# Refining an antibody Fv against a bacterial EthD domain-containing protein

Target, an EthD domain-containing protein: MHIAILVRRLREGMGYEDFVKAWYPDKGFGFASGRGPIVATSVADPREIVTVALFELKPGEEMDAAMERIAEQEAVRHDRIEQVIESTSLRGLYEANEEFDFASDESVAAGRPDYVERS

Starting Fv, with each chain numbered sequentially: VH: QVQLQQSGAELAKPGASVNLSCKASGYTVTNYQMHWVKQRPGQGLEWIGYINMDSGITSYNQQFKDKATLTADKSSSTAYMQLSRLTYEDSSVYYCARKAIGSPGVLHVIDVWGTGTTVTVSS VL: DVLMTQIPLSLPVSLGDQASISCRSSQNLFAEFSNSYLEWYLQKPGQSPKLLIYKASSRDSGVPDRFSGSGSGTDFTLKISRVEAEDLGVYYCFQDLDRPYTFGSGTKLEIK

Predicted complex (target, then binder):
């Protein structure tokens, strides 16, 4: 599972809708599975947009080959995005190690790697 | 044949302004940006900025925002760069170069460069 | 700003030699789900730059197959399998992913 994260700043006068119109792909990426992308606006700065995508490559497909497969479509999409953004402050591609669930208000201390039960 | 014809050499005094032109031929400019690049004598290349030849939207390298002003006349397929408040550091060759945008099936890179315009700032 | 570091700055060769030029970016040059936005240009003496390689590894039309580009992410290489006299000049890597777009400092390919 890979995670793609980008943080961008919109050009003055551009909003979320302008970004999504530019950013929205014409065709899906052909990954084996994925979640998102999630597109979020900063709570503090309406010109800051974050995109987060989780995806898995097809079995046997290397990252370089996958990127080459979609390269032409992504070039067109990149050019559109560049017209509505001022800058990119974070561009990251990560390999996901583990996902945790702490949504409940129950104790999760027993699952801690170095857990020592106190009496 | 795709060509970018740049205006002739400029000799100017410190504090003056010059206007450089770049005339495109052999293609339709409306799906292209015109980029501008500076090269000091014996030095490397510095990106100045671009103008979208259709919309007139510009983007500048921050180092050049108070030095260069980019404009375009799409009816004559000509891009312009004004350099203001010239100093000796502005003595350089200035290139225009095109980049395709917005269409699938074309290269979205700077692919064709103009012949360059030499600007000499001398007292 | 993305810093582009080229090594070496000067590369003396004999005709027929293999040549290798390195370019490193201070940031990953992958666009969102895309190939690296890295180009190689050759500027021959007294001429404008000419596109050689785009997207790290694709040769422009008319570029001889003795030129090859490789690499991804932050580390890129241009190779010339057998240097000819017409290959002499200054080679620049260039990133056009994030503005301001930036060139490497250049590598001068010259005769020993």
């Amino acid at each position: 599972m890979h995670i793609a994260i980008l943080v961008r700043r919109l050009r003055e006068g551009m909003g979320y809708e302008d970004f999504v119109k530019a950013w929205y792909p014409d065709k899906g990426f052909g990954f084996a599975s994925g979640r998102g992308p999630i597109v979020a606006t900063s709570v503090a700065d309406p010109r800051e947009i974050v995109t987060v995508a989780l995806f898995e490559l097809k079995p046997g497909e290397e990252m370089d080959a996958a990127m080459e497969r979609i390269a032409e479509q992504e070039a067109v999409r990149h050019d559109r995005i560049e017209q509505v953004i001022e800058s990119t402050s974070l561009r990251g591609l990560y390999e996901a190690n583990e996902e945790f669930d702490f949504a409940s208000d129950e104790s999760v201390a027993a699952g801690r790697p170095d857990y020592v039960e106190r009496s | 044949q795709v060509q970018l014809q740049q205006s002739g050499a400029e000799l100017a005094k410190p504090g003056a302004s010059v206007n450089l032109s770049c005339k495109a031929s052999g293609y339709t400019v409306t799906n292209y940006q015109m980029h501008w690049v500076k090269q000091r004598p014996g030095q490397g290349l510095e990106w100045i900025g671009y103008i979208n030849m259709d919309s007139g939207i510009t983007s500048y390298n921050q180092q050049f925002k108070d030095k260069a002003t980019l404009t375009a006349d799409k009816s004559s397929s000509t891009a312009y760069m004004q350099l203001s408040r010239l100093t000796y550091e502005d003595s350089s060759v200035y290139y225009c170069a095109r980049k395709a945008i917005g269409s699938p099936g074309v290269l979205h890179v700077i692919d064709v460069w103009g012949t360059g315009t030499t600007v000499t700032v001398s007292s | 700003d993305v810093l582009m570091t080229q090594i070496p700055l000067s590369l003396p060769v004999s005709l027929g030699d293999q040549a290798s030029i390195s370019c490193r970016s201070s940031q990953n040059l992958f666009a969102e789900f895309s190939n690296s936005y890295l180009e190689w240009y050759l500027q021959k003496p007294g001429q404008s730059p000419k596109l050689l390689i785009y997207k790290a590894s694709s040769r422009d039309s008319g570029v001889p197959d003795r030129f090859s580009g490789s690499g991804s992410g932050t580390d890129f290489t241009l190779k010339i399998s057998r240097v000819e006299a017409e290959d002499l000049g200054v080679y620049y890597c260039f990133q056009d992913l994030d503005r301001p777009y930036t060139f490497g400092s250049g590598t001068k390919l010259e005769i020993k």

All structures and binding effects described here came from computation rather than experiment.

## Round 1: Light CDR3

The light L97->Q/R99->D variant was predicted to bind less strongly than the starting design, which remained the working design.

Light L97 had rested against target H78 and R91, with a backbone hydrogen bond to H78. Light R99 had formed a salt bridge with target E82 and hydrogen bonds to the backbone of E82 and I85, although it lay near the like-charged R11. The variant could not be placed reliably, so its contacts were unknown. Putting a negative charge near target E82 was a plausible cost, but the two replacements were not tested separately.

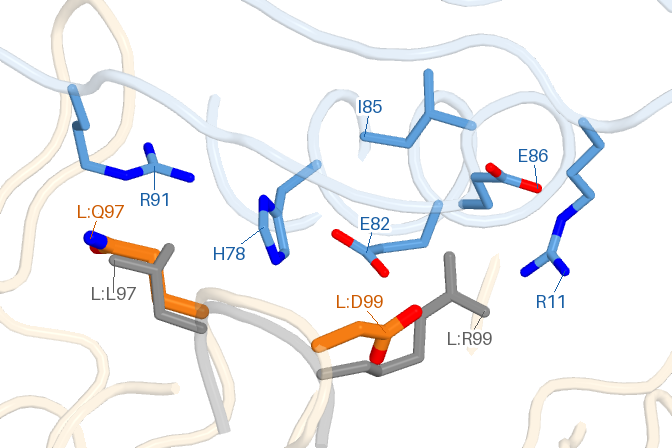
Light R99->D and L97->Q near target R11, H78, E82, I85 and R91, with old side chains in gray, new ones in orange and target residues in blue. The close-ups each come from a single predicted structure, whose polar contacts are dashed; the text goes by what most predictions agree on, which may be fewer bonds.

## Round 2: Heavy CDR3 and light CDR1

Relative to the working design, heavy S103->A/light S34->G made the Fv a better predicted binder, and both replacements were carried forward.

Heavy position 103 only grazed target V76, whether as serine or alanine. Light S34 had leaned on target E74, whereas the glycine just brushed M67. Light E32 also lost a hydrogen bond to target W23, and light L97 its packing against H78. These contacts did not explain the gain, though glycine may have let the loop adopt a more suitable shape.

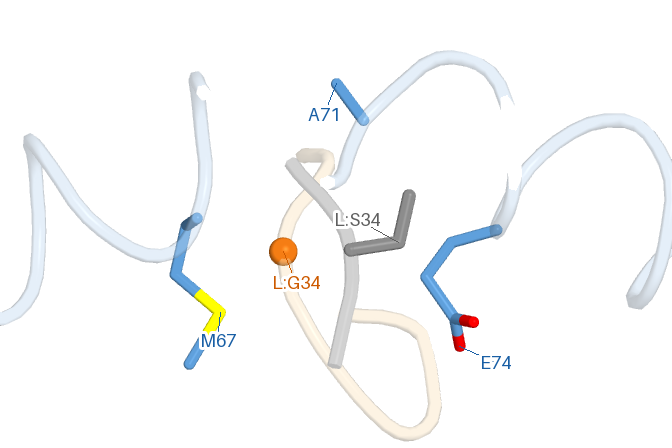
Light S34->G beside target M67, A71 and E74.

## Round 3: Heavy CDR3 and light CDR1

Introduced into the working design, heavy H108->Q/light F30->S/light Y37->F tightened modelled binding, and all three were kept.

Heavy Q108 retained the histidine's packing against target A75 and V76 but gave up its contacts with D79, which now formed a salt bridge with heavy K99. Light F37, lacking the tyrosine hydroxyl, added target A75 to its contact with H78, a good match between nonpolar ring and small nonpolar side chain. Light position 30 was marginal to target R91 before and after. Elsewhere, heavy N52 gained a hydrogen bond to target Q83, and light A31 settled against E74. No single replacement could be given the credit.

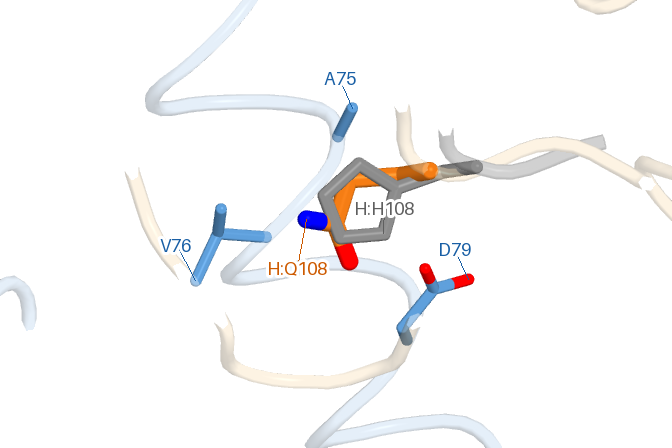
Heavy H108->Q beside target A75, V76 and D79.

## Round 4: Heavy CDR1

Heavy Q33->A strengthened predicted binding and joined the working design.

Neither residue made a lasting contact with the target, so the effect appeared indirect. Heavy Y50 gained a hydrogen bond to the backbone of target E82 and packed against Q83, while heavy I57 reached target R11. In exchange, heavy I101 left target D79 and light N35 lost its packing against E74. The smaller side chain may have given heavy CDR2 room to approach the target.

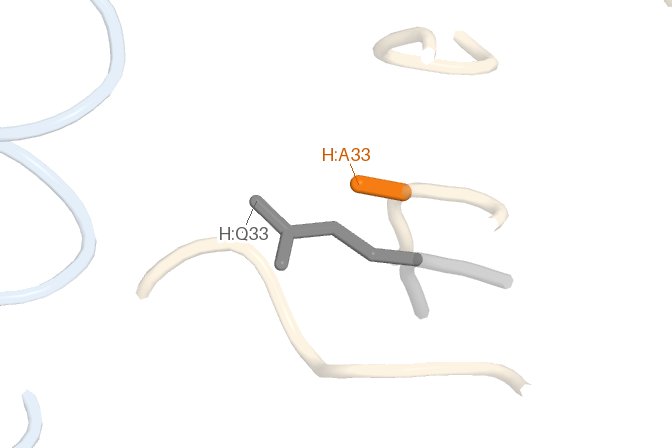
Heavy Q33->A, with no target residue close enough to be drawn.

## Round 5: Heavy CDR3 and light CDR1

As far as computed binding went, heavy G105->D/light S30->F/light F37->Y was detrimental, and the working design stood.

The backbone of heavy G105 had hydrogen-bonded to target E72, whereas aspartate put a like charge beside it. Light Y37 kept target H78 but lost A75, and the bulkier light F30 only skimmed M67 and R91. Light F33 gained packing against target A4 and M67, but light A31, E32 and F33 each lost a contact with E74. Charge repulsion was a likely contributor, although the two light-chain reversions could also have mattered.

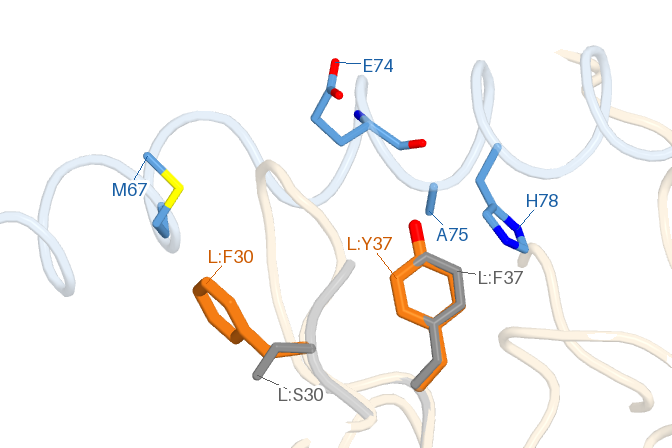
Light F37->Y and S30->F near target M67, E74, A75 and H78.

## Round 6: Light CDR1

Predicted binding after light N35->V was worse than that of the working design, so asparagine stayed.

Light N35 had hydrogen-bonded to the backbone of target M67 and engaged E74 through both its side chain and its backbone. Valine preserved the packing against target M67 and A71 but none of these polar bonds. The light A31 contact and light E32 backbone bond with target E74 disappeared too, as did the heavy G105 bond to E72. The amide seemed to anchor the loop in a way that a nonpolar group of similar size could not.

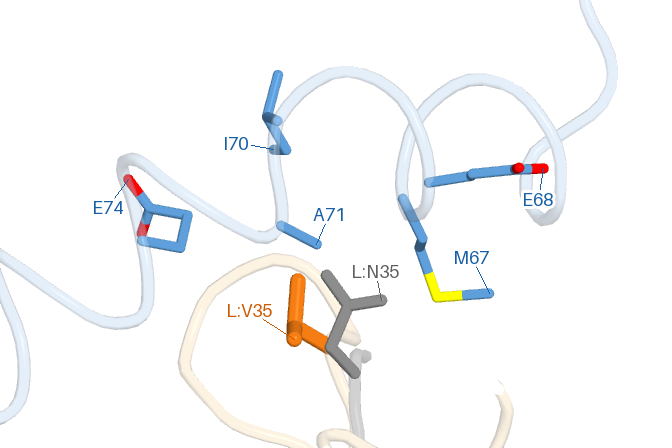
Light N35->V among target M67, E68, I70, A71 and E74.

## Round 7: Light CDR1

The light G34->S variant was predicted to bind far less strongly than the working design and was discarded.

Glycine had only light contact with target M67 and E74. Serine pressed against M67, and light E32 gained a salt bridge with target R8. However, heavy Y50, heavy G105 and light A31 lost contacts with target E82, E72 and E74, respectively. This reversal isolated one replacement from round 2 and showed that glycine mattered in the current design, perhaps because even a small side chain disturbed the loop's fit.

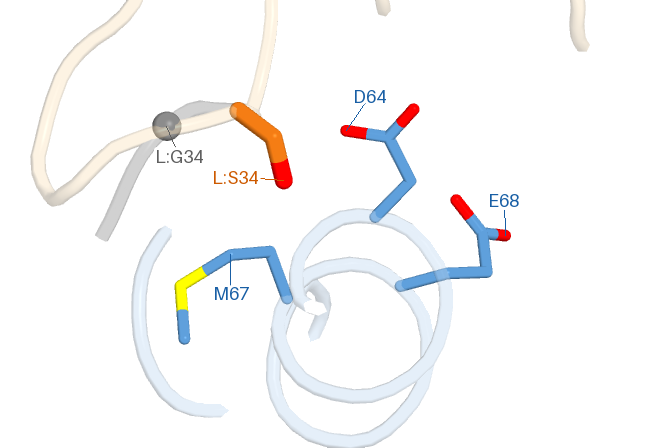
Light G34->S near target D64, M67 and E68.

## Round 8: Light CDR1

Compared with the working design, light E32->W made the Fv a much poorer predicted binder, and glutamate was retained.

Light E32 had combined packing against target L6 with a salt bridge to R77 and a backbone hydrogen bond to E74. Tryptophan reached the nonpolar target residues A4, L6 and L93 but lost both polar interactions, and neighbouring light F33 came away from target F55. The added hydrophobic contact apparently could not make up for the missing charge pair and the disturbed neighbour.

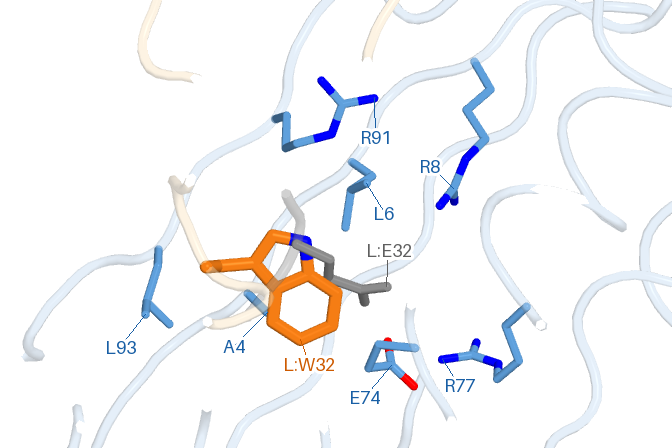
Light E32->W among target A4, L6, R8, E74, R77 and L93.

## Round 9: Heavy CDR3 and light CDR1

Built into the working design, heavy G102->W/light G34->M greatly loosened modelled binding, and neither was adopted.

Heavy G102 had made a backbone hydrogen bond to target R80, while light G34 lay at the edge of M67 and E74. No dependable binding arrangement emerged for the variant. Large side chains could have crowded either site, and since light position 34 had already fared badly with serine, the tryptophan could not be blamed alone.

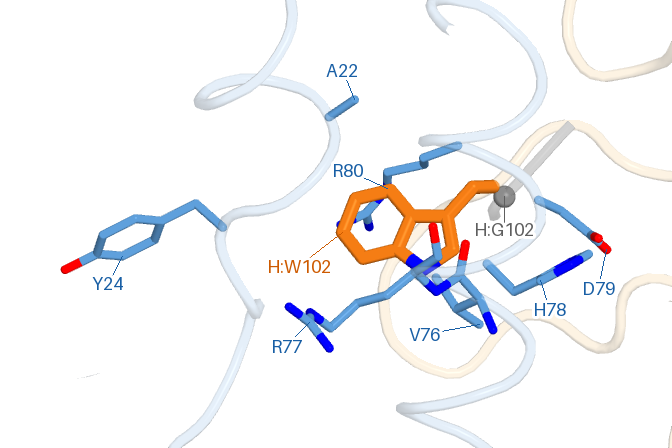
Heavy G102->W, with the variant laid onto the earlier design's pose, near target Y24, V76, R77, D79 and R80.

## Round 10: Heavy CDR2 and CDR3

Heavy T58->P/S59->L/G105->S sharply weakened predicted binding, leaving the working design unchanged.

Heavy P58 kept the backbone hydrogen bond to target R11, and heavy L59 packed against that arginine, which serine had hardly reached. Yet heavy Y50 and I57 both lost their hold on R11. Heavy S105 also lacked the glycine's backbone bond to target E72. Aspartate had lost the same bond in round 5, suggesting that it depended on glycine, though neither replacement was tested alone.

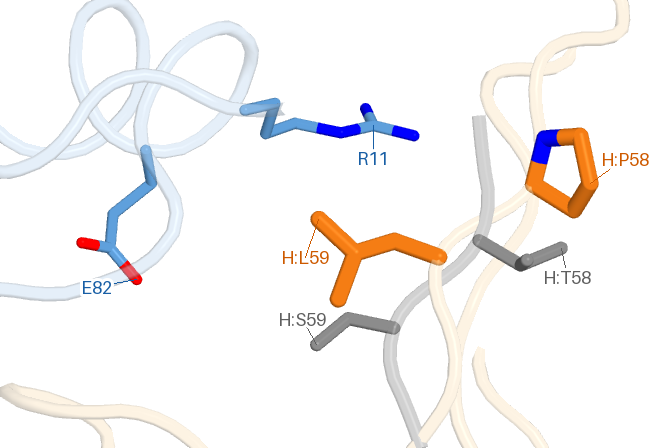
Heavy S59->L and T58->P near target R11 and E82.

## Round 11: Heavy CDR2 and CDR3

For computed binding, heavy I57->L/G102->Y was strongly detrimental, and the pair was dropped.

Heavy I57 had lain against target R11, and heavy G102 had bonded through its backbone to R80. The variant's position on the target was too uncertain to assign new contacts. Because isoleucine to leucine is conservative, and round 9 had also put an aromatic ring at heavy position 102, crowding there was the likelier explanation, though unproven.

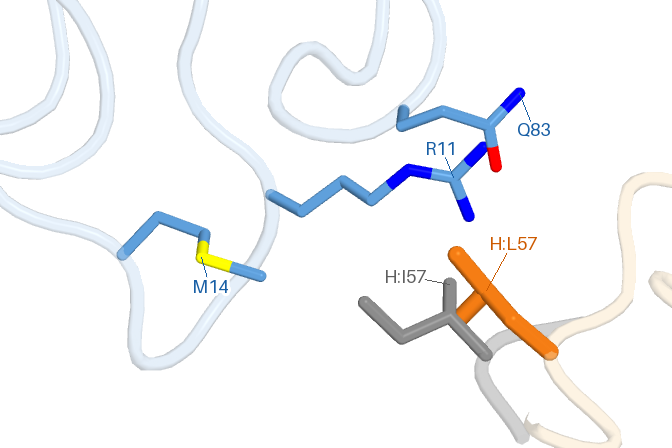
Heavy I57->L near target R11, M14 and Q83.

## Round 12: Heavy CDR3

Modelled binding after heavy P104->I was far worse than that of the working design, so proline remained.

The proline had made only glancing contact with target D26, E72 and V76, and isoleucine made no steady contact at all. The Fv shifted on the target, with heavy Y50 losing contacts to target E82 and Q83 and heavy N52 losing its bond to Q83. Proline's value probably lay in restraining the loop backbone.

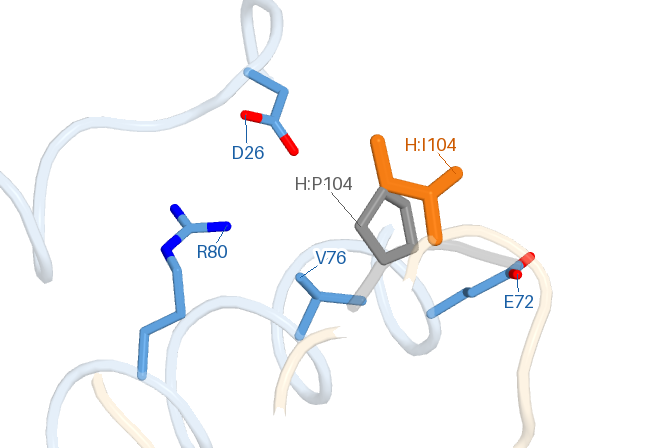
Heavy P104->I near target D26, E72, V76 and R80.

## Round 13: Heavy CDR1

The heavy A33->S variant was predicted to bind about as strongly as the working design, which kept its alanine.

Like alanine, serine had no persistent contact with the target. Together with round 4, this suggested that small size mattered more than polarity at this position.

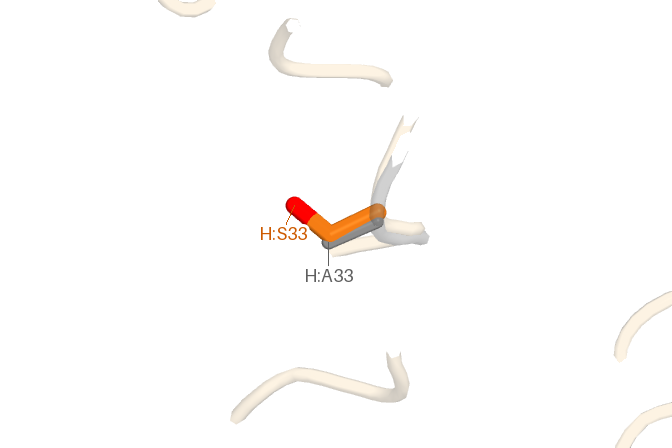
Heavy A33->S, with no target residue near enough to be shown.

## Round 14: Heavy CDR3 and light CDR1

Relative to the working design, heavy Q108->H/light N35->P/light F37->R gave a far poorer predicted binder and was not carried forward.

Heavy H108 added packing against target D79, and light R37 formed a salt bridge with that residue while losing A75. Light P35 retained only its contact with target A71, giving up the hydrogen bonds to M67 and E74. Light A31 and E32 again lost contacts with target E74. The resemblance to round 6 pointed to the missing asparagine as one cause, with the new salt bridge insufficient to offset the losses.

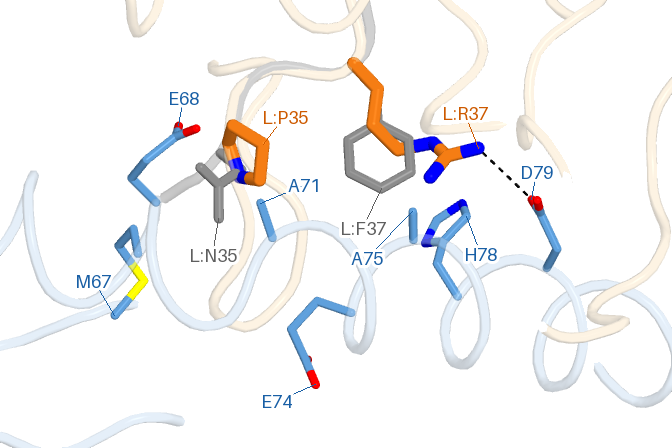
Light N35->P and F37->R near target M67, A71, E74, A75, H78 and D79.

## Round 15: Heavy CDR2

Introduced into the working design, heavy N52->H substantially loosened predicted binding, and asparagine was kept.

Heavy N52 had hydrogen-bonded to target Q83, whereas histidine merely lay against it. Heavy Y50 lost its contacts with target E82 and Q83, and heavy I57 left R11, undoing the contacts gained in round 4. The larger ring may have held this loop away from the target.

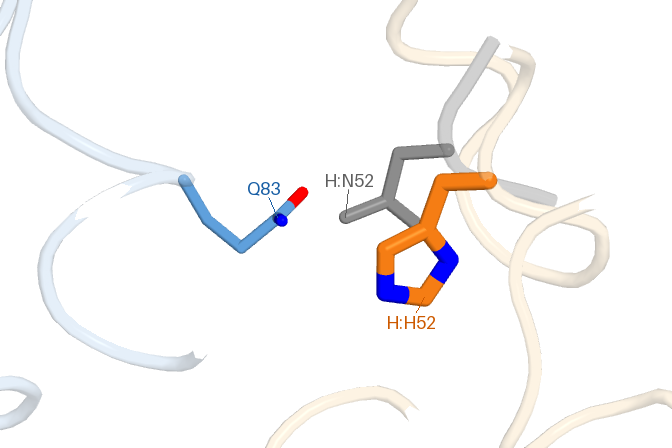
Heavy N52->H beside target Q83.

## The resulting design

The best design was the one reached in round 4, carrying heavy Q33->A/S103->A/H108->Q and light F30->S/S34->G/Y37->F. It was predicted to bind far better than the starting Fv, and its interface was modelled with confidence.

Final sequence: VH: QVQLQQSGAELAKPGASVNLSCKASGYTVTNYAMHWVKQRPGQGLEWIGYINMDSGITSYNQQFKDKATLTADKSSSTAYMQLSRLTYEDSSVYYCARKAIGAPGVLQVIDVWGTGTTVTVSS VL: DVLMTQIPLSLPVSLGDQASISCRSSQNLSAEFGNSFLEWYLQKPGQSPKLLIYKASSRDSGVPDRFSGSGSGTDFTLKISRVEAEDLGVYYCFQDLDRPYTFGSGTKLEIK

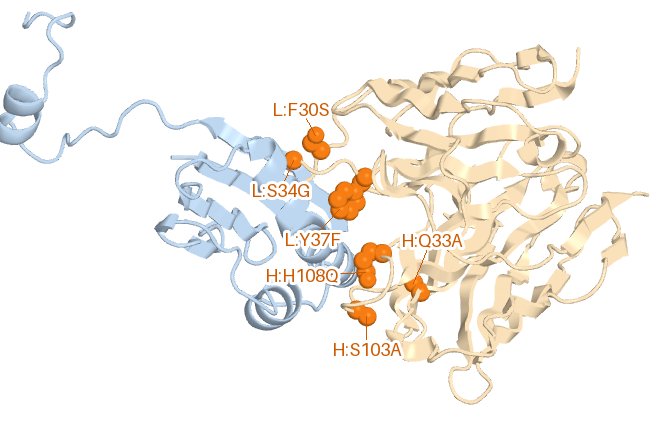
The final complex, with the target in pale blue, the Fv in pale orange and side chains that differ from the start as orange spheres.

## What the predictions favored against this target

In light CDR1, the predictions favored hydrophobic packing supported by polar anchors. Light F33, never itself replaced, sat among target F29, F31, F55 and I70. Around it, an acidic light E32 paired with target R77, the amide of light N35 bonded to M67 and E74, and glycine was preferred at light position 34. The nonpolar ring of light F37 covered target A75 and H78.

Around target R11, E82 and Q83, the preference was for well-placed polar partners: heavy Y50, a compact amide at heavy position 52, and a basic light R99. Alanine or serine at heavy position 33 appeared to support this patch indirectly. Salt bridges from heavy K99 to target D79 and from light D98 to target R91 were also present, though not tested directly.

In heavy CDR3, the models favored proline at 104 and, on evidence from combined replacements only, glycine at 102 and 105, whose backbones bonded to target R80 and E72.

The predictions argued against enlarging these glycines, placing acidic side chains beside target E72 or E82, and trading hydrogen bonds or salt bridges for extra bulk. A new local contact often came with weaker predicted binding when established contacts elsewhere were lost.